# Tuning a minibinder against a Neisseriaceae adhesin

Target, a Neisseriaceae adhesin (possibly a single domain): MPAAILVYAALLLGSTSAAASDNSDILFYCQTANGKQVHIQQHGGNVRYRFGKNLVHSELEFTQPKTQVYHRNFTVDDNGYRAHARQMWLHNGNADYVTTVLYLSKGTVYSLSVYHDGKYAEISCQRRHAFENITLIDALPELPDDF

Starting minibinder, 76 residues: MTILEVDREALERAENPYVALPYTGDDGSRYLLIARVRKRDGEVRIRPFAALPLDAADVESADFNFDTGELRIVPR

The binder's fourth strand pairs with the target backbone at Gly118, Tyr120, Glu122 and Ser124. Its other strands cover a target sheet bearing Phe74, Val76, Tyr81, Leu102 and Tyr115. All structures and outcomes here are model predictions, and none comes from an experiment.

Every replacement is in the binder. Each trial is built on and compared with the working design, the best so far, and replacements carry forward only where stated.

## Trial 1

Arg36 to Leu is paired with Arg47 to Phe. Arg36 hydrogen-bonds to the target backbone at Asp145 and Phe147, near the like-charged Arg72. Arg47 lies against target Trp89 and Tyr115 and forms a salt bridge with Asp96.

The result is a large predicted loss. The binder cannot be placed reliably; losing the arginines' polar links may contribute, but the two effects cannot be separated.

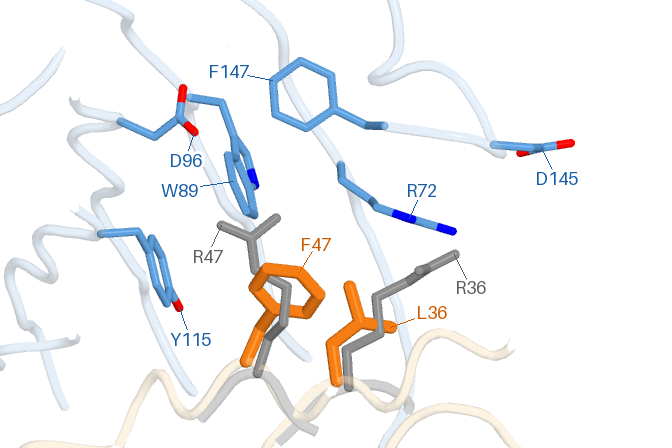
Arg36 to Leu and Arg47 to Phe (old side chains gray, new orange), with target Arg72, Trp89, Asp96, Tyr115, Asp145 and Phe147 in blue. Throughout, dashed lines are the polar contacts of just the one model drawn; the description keeps to bonds found in a majority of the models.

## Trial 2

Arg76 to Phe changes the binder's last residue, which grazes target Ala33. The variant underperforms in silico. Its position on the target is uncertain, so contacts offer no explanation.

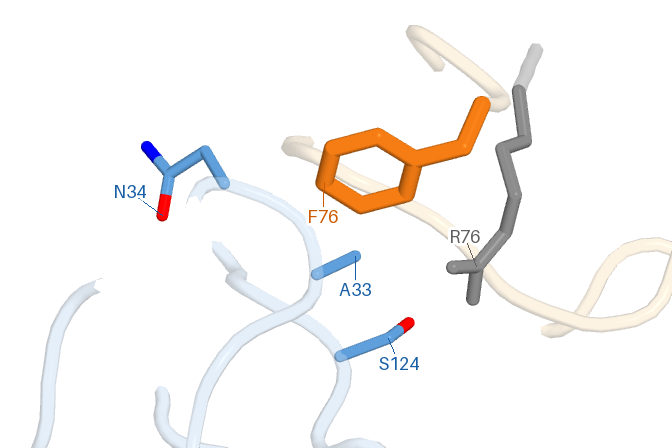
Arg76 to Phe, with target Ala33, Asn34 and Ser124.

## Trial 3

Phe66 to Met falls in the loop after the fourth strand. Phe66 rests against target Tyr115, Gly118 and Tyr120 and shares a backbone hydrogen bond with Gly118.

This replacement is predicted to boost binding greatly and joins the working design. Met66 keeps the Tyr115 and Gly118 interactions and trades Tyr120 for target Lys119, while binder Arg47 leaves target Trp89. A flexible nonpolar chain probably fits this spot better than a rigid ring.

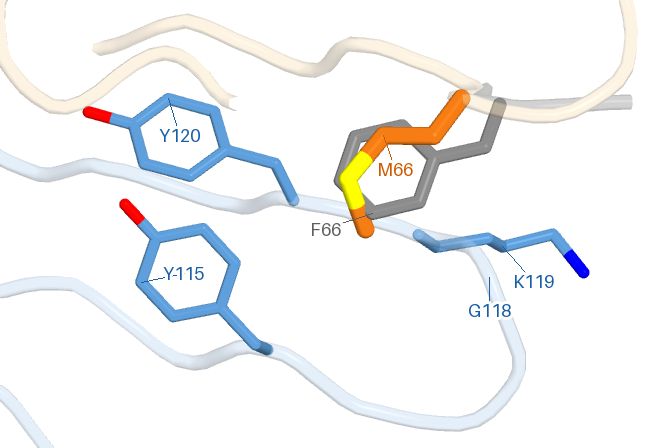
Phe66 to Met, with target Tyr115, Gly118, Lys119 and Tyr120.

## Trial 4

Arg47 to Leu, in the third strand, accompanies Leu54 to Tyr, in the following loop. The original residues contact target Tyr115 and Tyr81, respectively.

The pair comes out far behind in the prediction, with no dependable binding geometry. Tyrosine may crowd target Tyr81, or leucine may suit Tyr115 poorly; neither is tested alone.

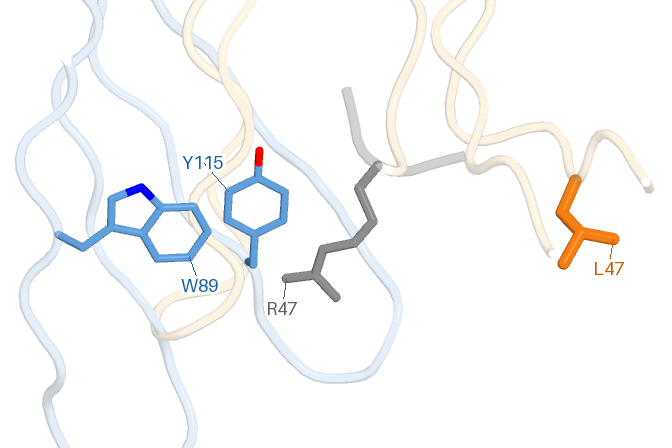
Arg47 to Leu near target Trp89 and Tyr115, with the variant overlaid on the earlier pose.

## Trial 5

Tyr18 to Asn is combined with Pro48 to Phe. Tyr18, in the first strand, covers target Phe74 and Val76. Pro48, in the third, touches target Tyr120 and hydrogen-bonds through its backbone to Tyr115.

Together they are expected to reduce affinity sharply. Asn18 keeps both neighbors and bonds to the backbone of target Thr75, while Phe48 meets target Phe74, Thr100 and Tyr120 but loses the Tyr115 bond. Binder Arg36 also loses its bonds to the target's tail. The new contacts apparently cannot offset the disruption.

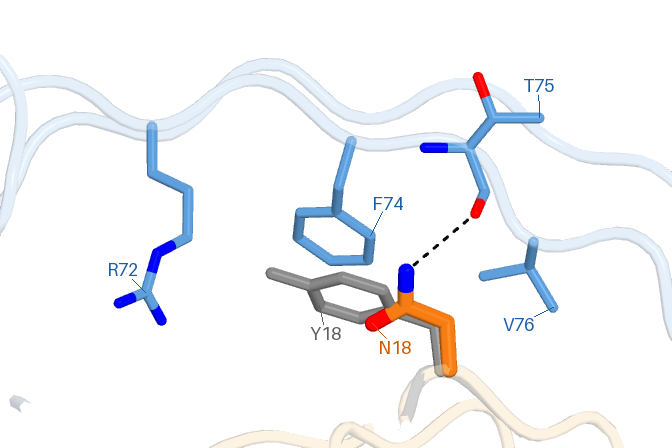
Tyr18 to Asn, with target Arg72, Phe74, Thr75 and Val76.

## Trial 6

Pro48 to Phe now stands alone, replacing the proline beside target Tyr115 and Tyr120. It underperforms badly in silico.

Phe48 retains both interactions, but contacts shift elsewhere: binder Tyr18 and Ile34 both lose target Val76, and Ile34 gains Leu102. Proline's constrained backbone may hold the binder sheet in a shape that matches the target.

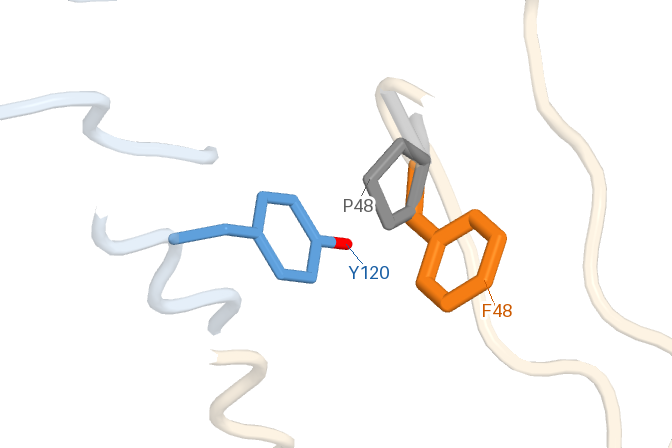
Pro48 to Phe beside target Tyr120.

## Trial 7

Asp63 to Trp alters a fourth-strand residue that only brushes target Tyr120 and Ala121. The prediction is essentially unchanged, and Asp63 stays.

Trp63 settles against target Ala121, and binder Ile34 reaches target Tyr81. Extra contact evidently need not make a better design.

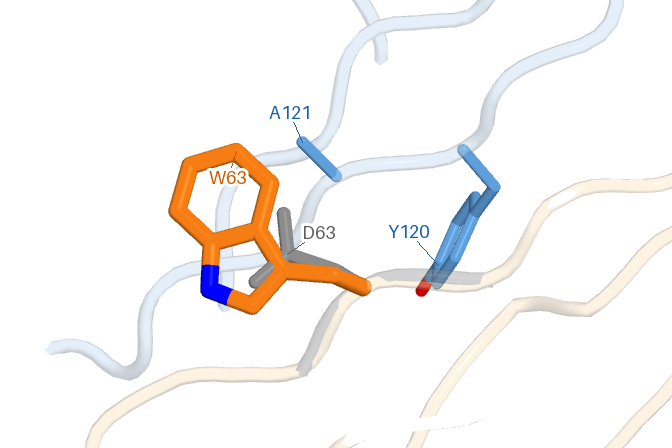
Asp63 to Trp, with target Tyr120 and Ala121.

## Trial 8

Ala20 to His sits in the first strand, where alanine nestles against target Asp78 and hydrogen-bonds through its backbone to Asp78 and Asn79.

A large predicted loss follows, and no reliable complex emerges. Such a close backbone approach may leave too little room for a ring.

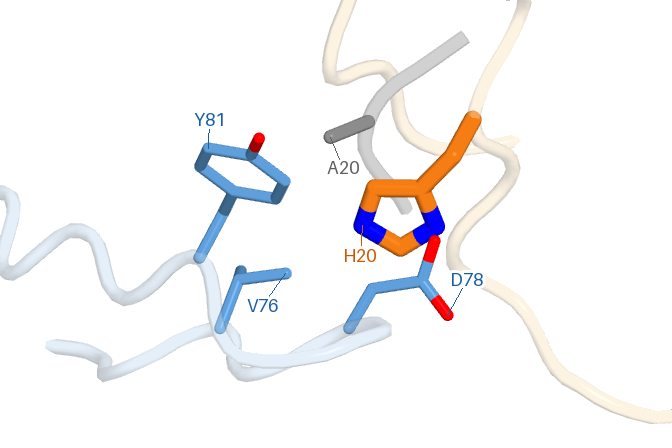
Ala20 to His, with target Val76, Asp78 and Tyr81.

## Trial 9

Met66 to Asp replaces the side chain lying along target Tyr115, Gly118 and Lys119. It is predicted to diminish binding severely.

Asp66 retains only the backbone bond to Gly118. A short, charged group probably cannot supply methionine's nonpolar contact, even with a target lysine nearby.

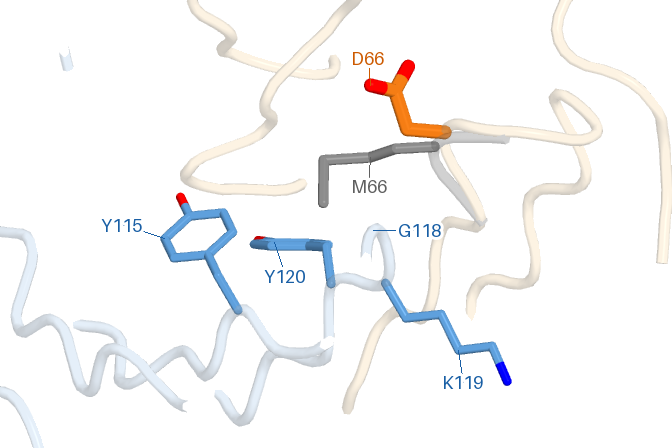
Met66 to Asp, with target Tyr115, Gly118, Lys119 and Tyr120.

## Trial 10

Arg47 to Phe and Phe49 to Gln both lie in the third strand. Arg47 contacts target Tyr115; Phe49 contacts target Phe74 and hydrogen-bonds through its backbone to Tyr120.

The pair brings a predicted gain, and both enter the working design. Phe47 stays against Tyr115, while Gln49 keeps its predecessor's interactions and adds hydrogen bonds to target Gln87 and Tyr115. Elsewhere, binder Asn16 regains a bond to target Thr75 and binder Ile34 reaches target Phe74, though binder Ala50 loses its bond to target Tyr120. Glutamine plausibly satisfies polar groups within this aromatic patch, but neither replacement can be credited alone.

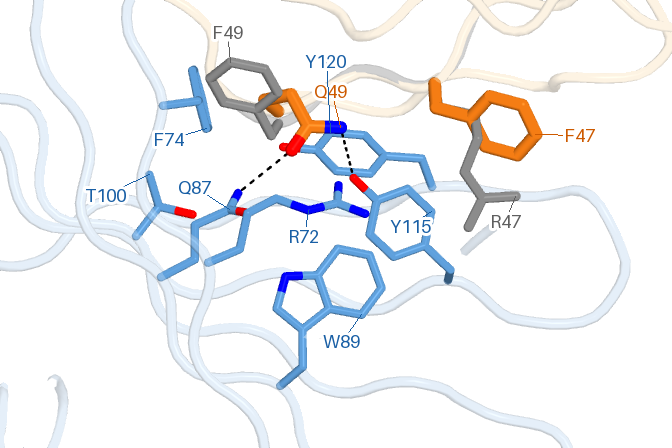
Arg47 to Phe and Phe49 to Gln, with target Phe74, Gln87, Trp89, Tyr115 and Tyr120.

## Trial 11

Ala50 to Ile, in the third strand, comes with Asn65 to Asp, in the fourth. Ala50 skims target Leu102, Tyr120 and Glu122; Asn65 skims target Gly118 and Lys119.

The variant falls far behind in the prediction. Its placement is too uncertain to show whether added bulk or added charge is responsible.

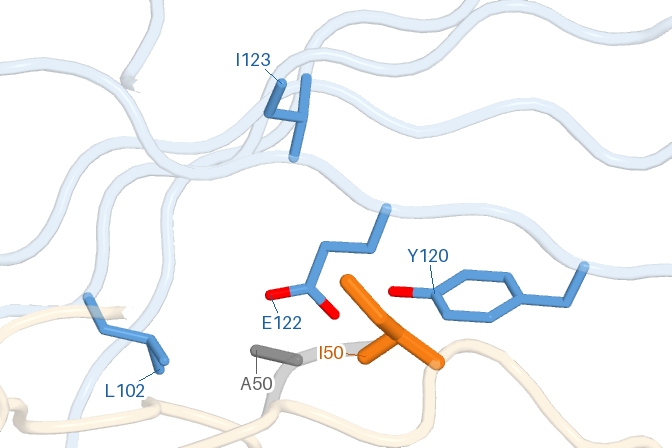
Ala50 to Ile near target Leu102, Tyr120 and Glu122, with the variant overlaid on the earlier pose.

## Trial 12

Ala50 to Ile returns with Ala51 to Thr. Ala50 lightly contacts target Leu102, Tyr120 and Glu122, and the backbone of binder Ala51 hydrogen-bonds to that glutamate.

This combination is expected to reduce affinity greatly. The binder docks differently, with Ile50 against target Phe74 and Leu102 and Thr51 lacking the Glu122 bond. Both variants carrying Ile50 fare poorly, suggesting limited room there, although it is never isolated.

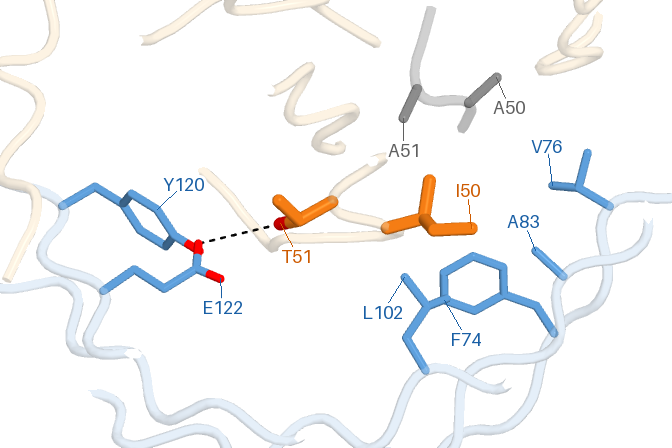
Ala50 to Ile and Ala51 to Thr near target Phe74, Leu102 and Glu122, with the old binder overlaid on the new pose.

## Trial 13

Glu5 to Gln and Asn16 to Lys change two loop residues. Glu5 has no consistent partner, while Asn16 hydrogen-bonds to the backbone of target Thr75.

The predicted loss is large. The binder shifts, Lys16 finds no lasting contact, and Gln5 merely brushes target Lys119 and Tyr120. Binder Tyr18 and Met66 lose target Arg72 and Tyr115, respectively. Removing the Thr75 bond may let the interface slide.

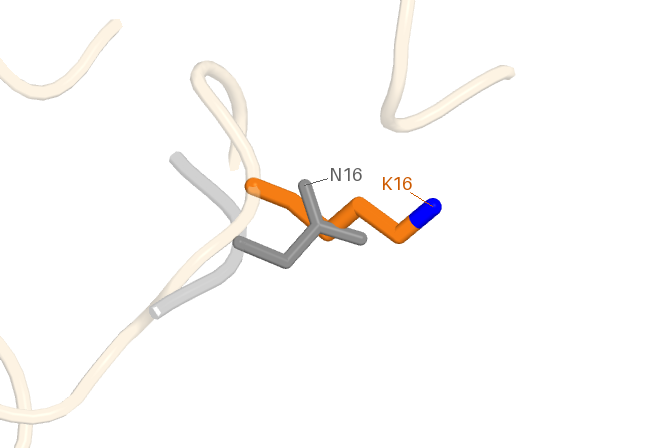
Asn16 to Lys, with the old binder overlaid on the new pose and no target residue close enough to draw.

## Trial 14

Ala51 to Thr is tried alone, where the binder backbone bonds to target Glu122. It comes out about level in the prediction, so Ala51 remains.

Thr51 keeps that bond and adds a side-chain hydrogen bond and close contact with Glu122, without evident benefit. Its tolerance points toward Ile50 as the problem in trial 12.

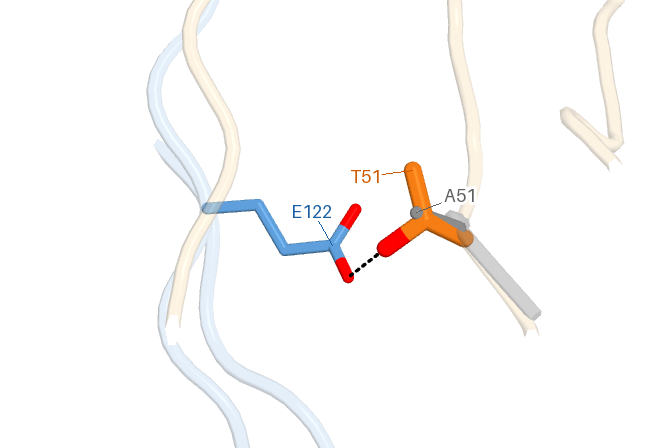
Ala51 to Thr beside target Glu122.

## Trial 15

Pro48 to Ile is paired with Gln49 to Arg. Both original residues engage target Tyr115 and Tyr120, and Gln49 also touches target Phe74 and bonds to Gln87.

The variant underperforms by a wide margin in silico. Ile48 preserves proline's contacts, while Arg49 gains target Trp89 but loses the Gln87 bond. That missing bond, the loss of proline's rigidity, or both could be responsible.

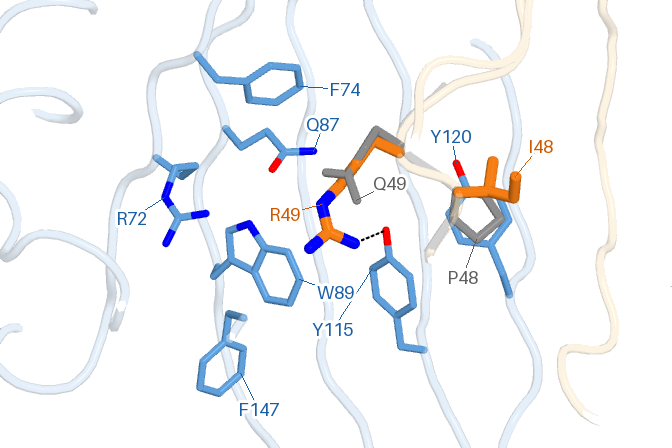
Pro48 to Ile and Gln49 to Arg, with target Phe74, Gln87, Trp89, Tyr115 and Tyr120.

## Trial 16

Glu5 to Gln, by itself, neutralizes a loop residue with no regular target partner. Predicted binding is about the same, and Glu5 is retained. Gln5 also makes no steady contact, which implicates Lys16 in trial 13.

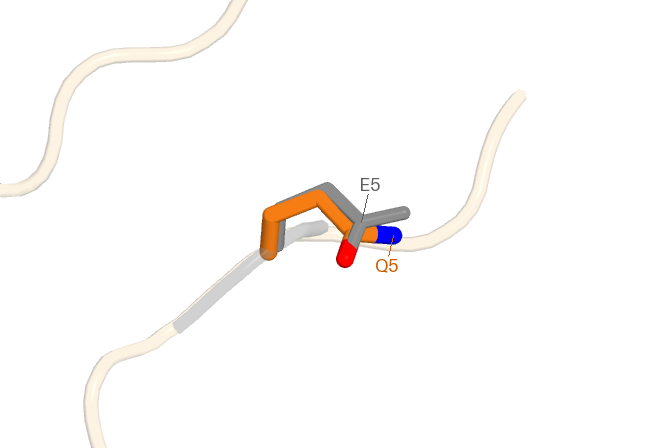
Glu5 to Gln, with no target residue close enough to draw.

## Trial 17

Ser61 to Val accompanies Met66 to Tyr. Ser61, in the fourth strand, grazes target Glu122 and Ile123, while Met66 lies along target Tyr115, Gly118 and Lys119.

The pair is predicted to diminish binding sharply. Val61 makes only faint contact with Glu122. Tyr66 keeps Gly118 and Lys119 but exchanges Tyr115 for target Tyr120. This fits the idea that a ring suits position 66 less well than methionine, though valine may share the blame.

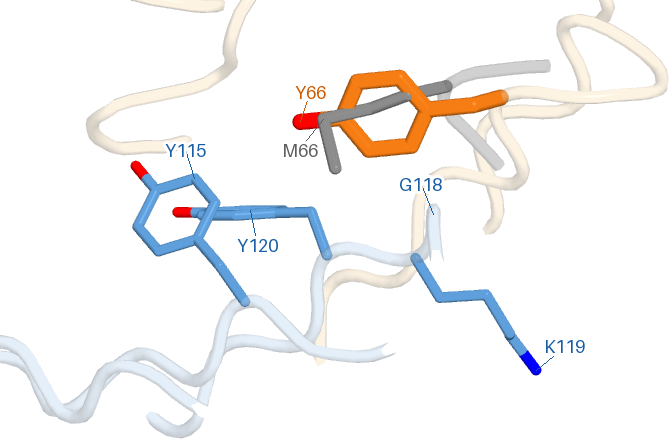
Met66 to Tyr, with target Tyr115, Gly118, Lys119 and Tyr120.

## Trial 18

Asn16 to Lys alone replaces the amide that bonds to the backbone of target Thr75. It comes out far behind in the prediction, with no trustworthy docking arrangement.

This replacement could therefore account for trial 13 by itself. The long, charged lysine probably cannot reproduce asparagine's short-range hydrogen bond.

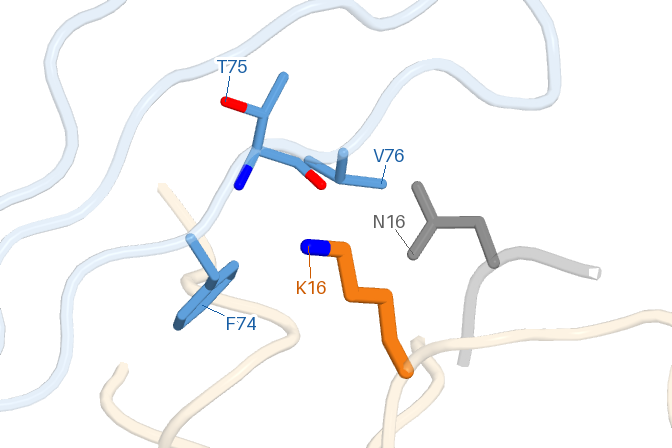
Asn16 to Lys near target Phe74, Thr75 and Val76, with the variant overlaid on the earlier pose.

## Trial 19

Tyr18 to Asn is combined with Met66 to Asp. Tyr18 bonds to target Arg72 and covers Phe74 and Val76; Met66 meets target Tyr115, Gly118 and Lys119.

The outcome is a large predicted loss. Asn18 loses Val76, and Asp66 touches only Gly118, without the backbone bond. Asp66 is already damaging alone in trial 9, so the cost of Asn18 remains unclear.

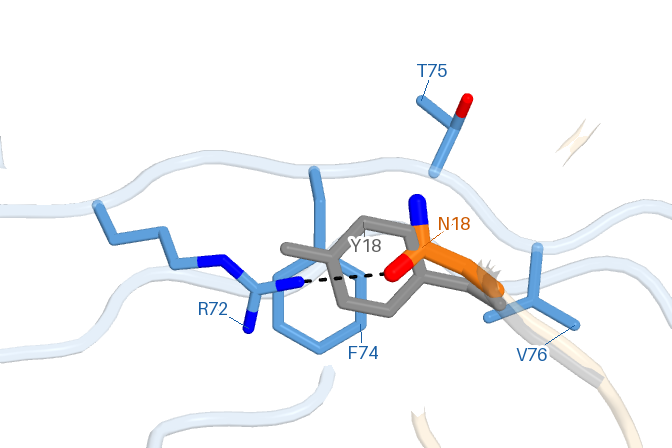
Tyr18 to Asn, with target Arg72, Phe74, Thr75 and Val76.

## The final design and what the target favors

The best design carries Phe66 to Met, Arg47 to Phe and Phe49 to Gln, and comes out far ahead of the start in the prediction.

Final sequence: MTILEVDREALERAENPYVALPYTGDDGSRYLLIARVRKRDGEVRIFPQAALPLDAADVESADFNMDTGELRIVPR

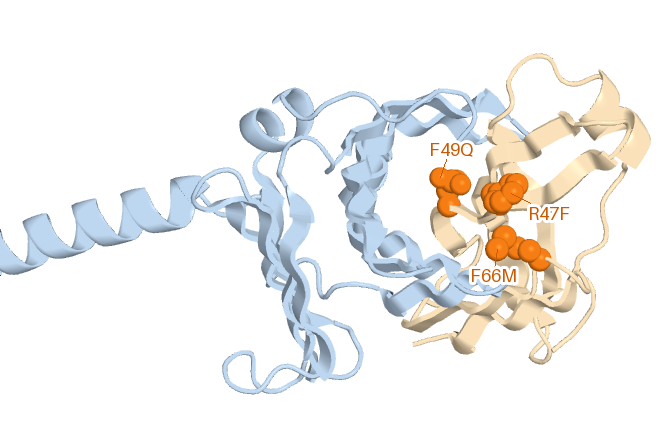
The final complex, with the target pale blue, the binder pale orange and side chains differing from the start as orange spheres.

The predictions favor a binder whose backbone at positions 60, 62, 64 and 66 pairs with target Ser124, Glu122, Tyr120 and Gly118. At position 66 they prefer flexible, nonpolar methionine, the clearest single improvement. In the third strand they favor an aromatic ring at 47 together with a neutral amide at 49, which reaches target Gln87 and Tyr115, and proline between them.

In the modelled complex, binder Tyr18 and Ile34 cover target Phe74 and Val76, while binder leucines 32, 52 and 54 gather around target Tyr81. Binder Arg36 reaches the target's tail. None of these residues is tested individually.

The predictions also favor keeping a short hydrogen-bonding side chain at 16 and a small one at 20 and probably 50. They argue against lysine at 16, bulk where the chains approach closely, replacing Pro48, and aspartate or an aromatic ring at 66. Extra contact at 51 or 63 is tolerated but brings no predicted gain.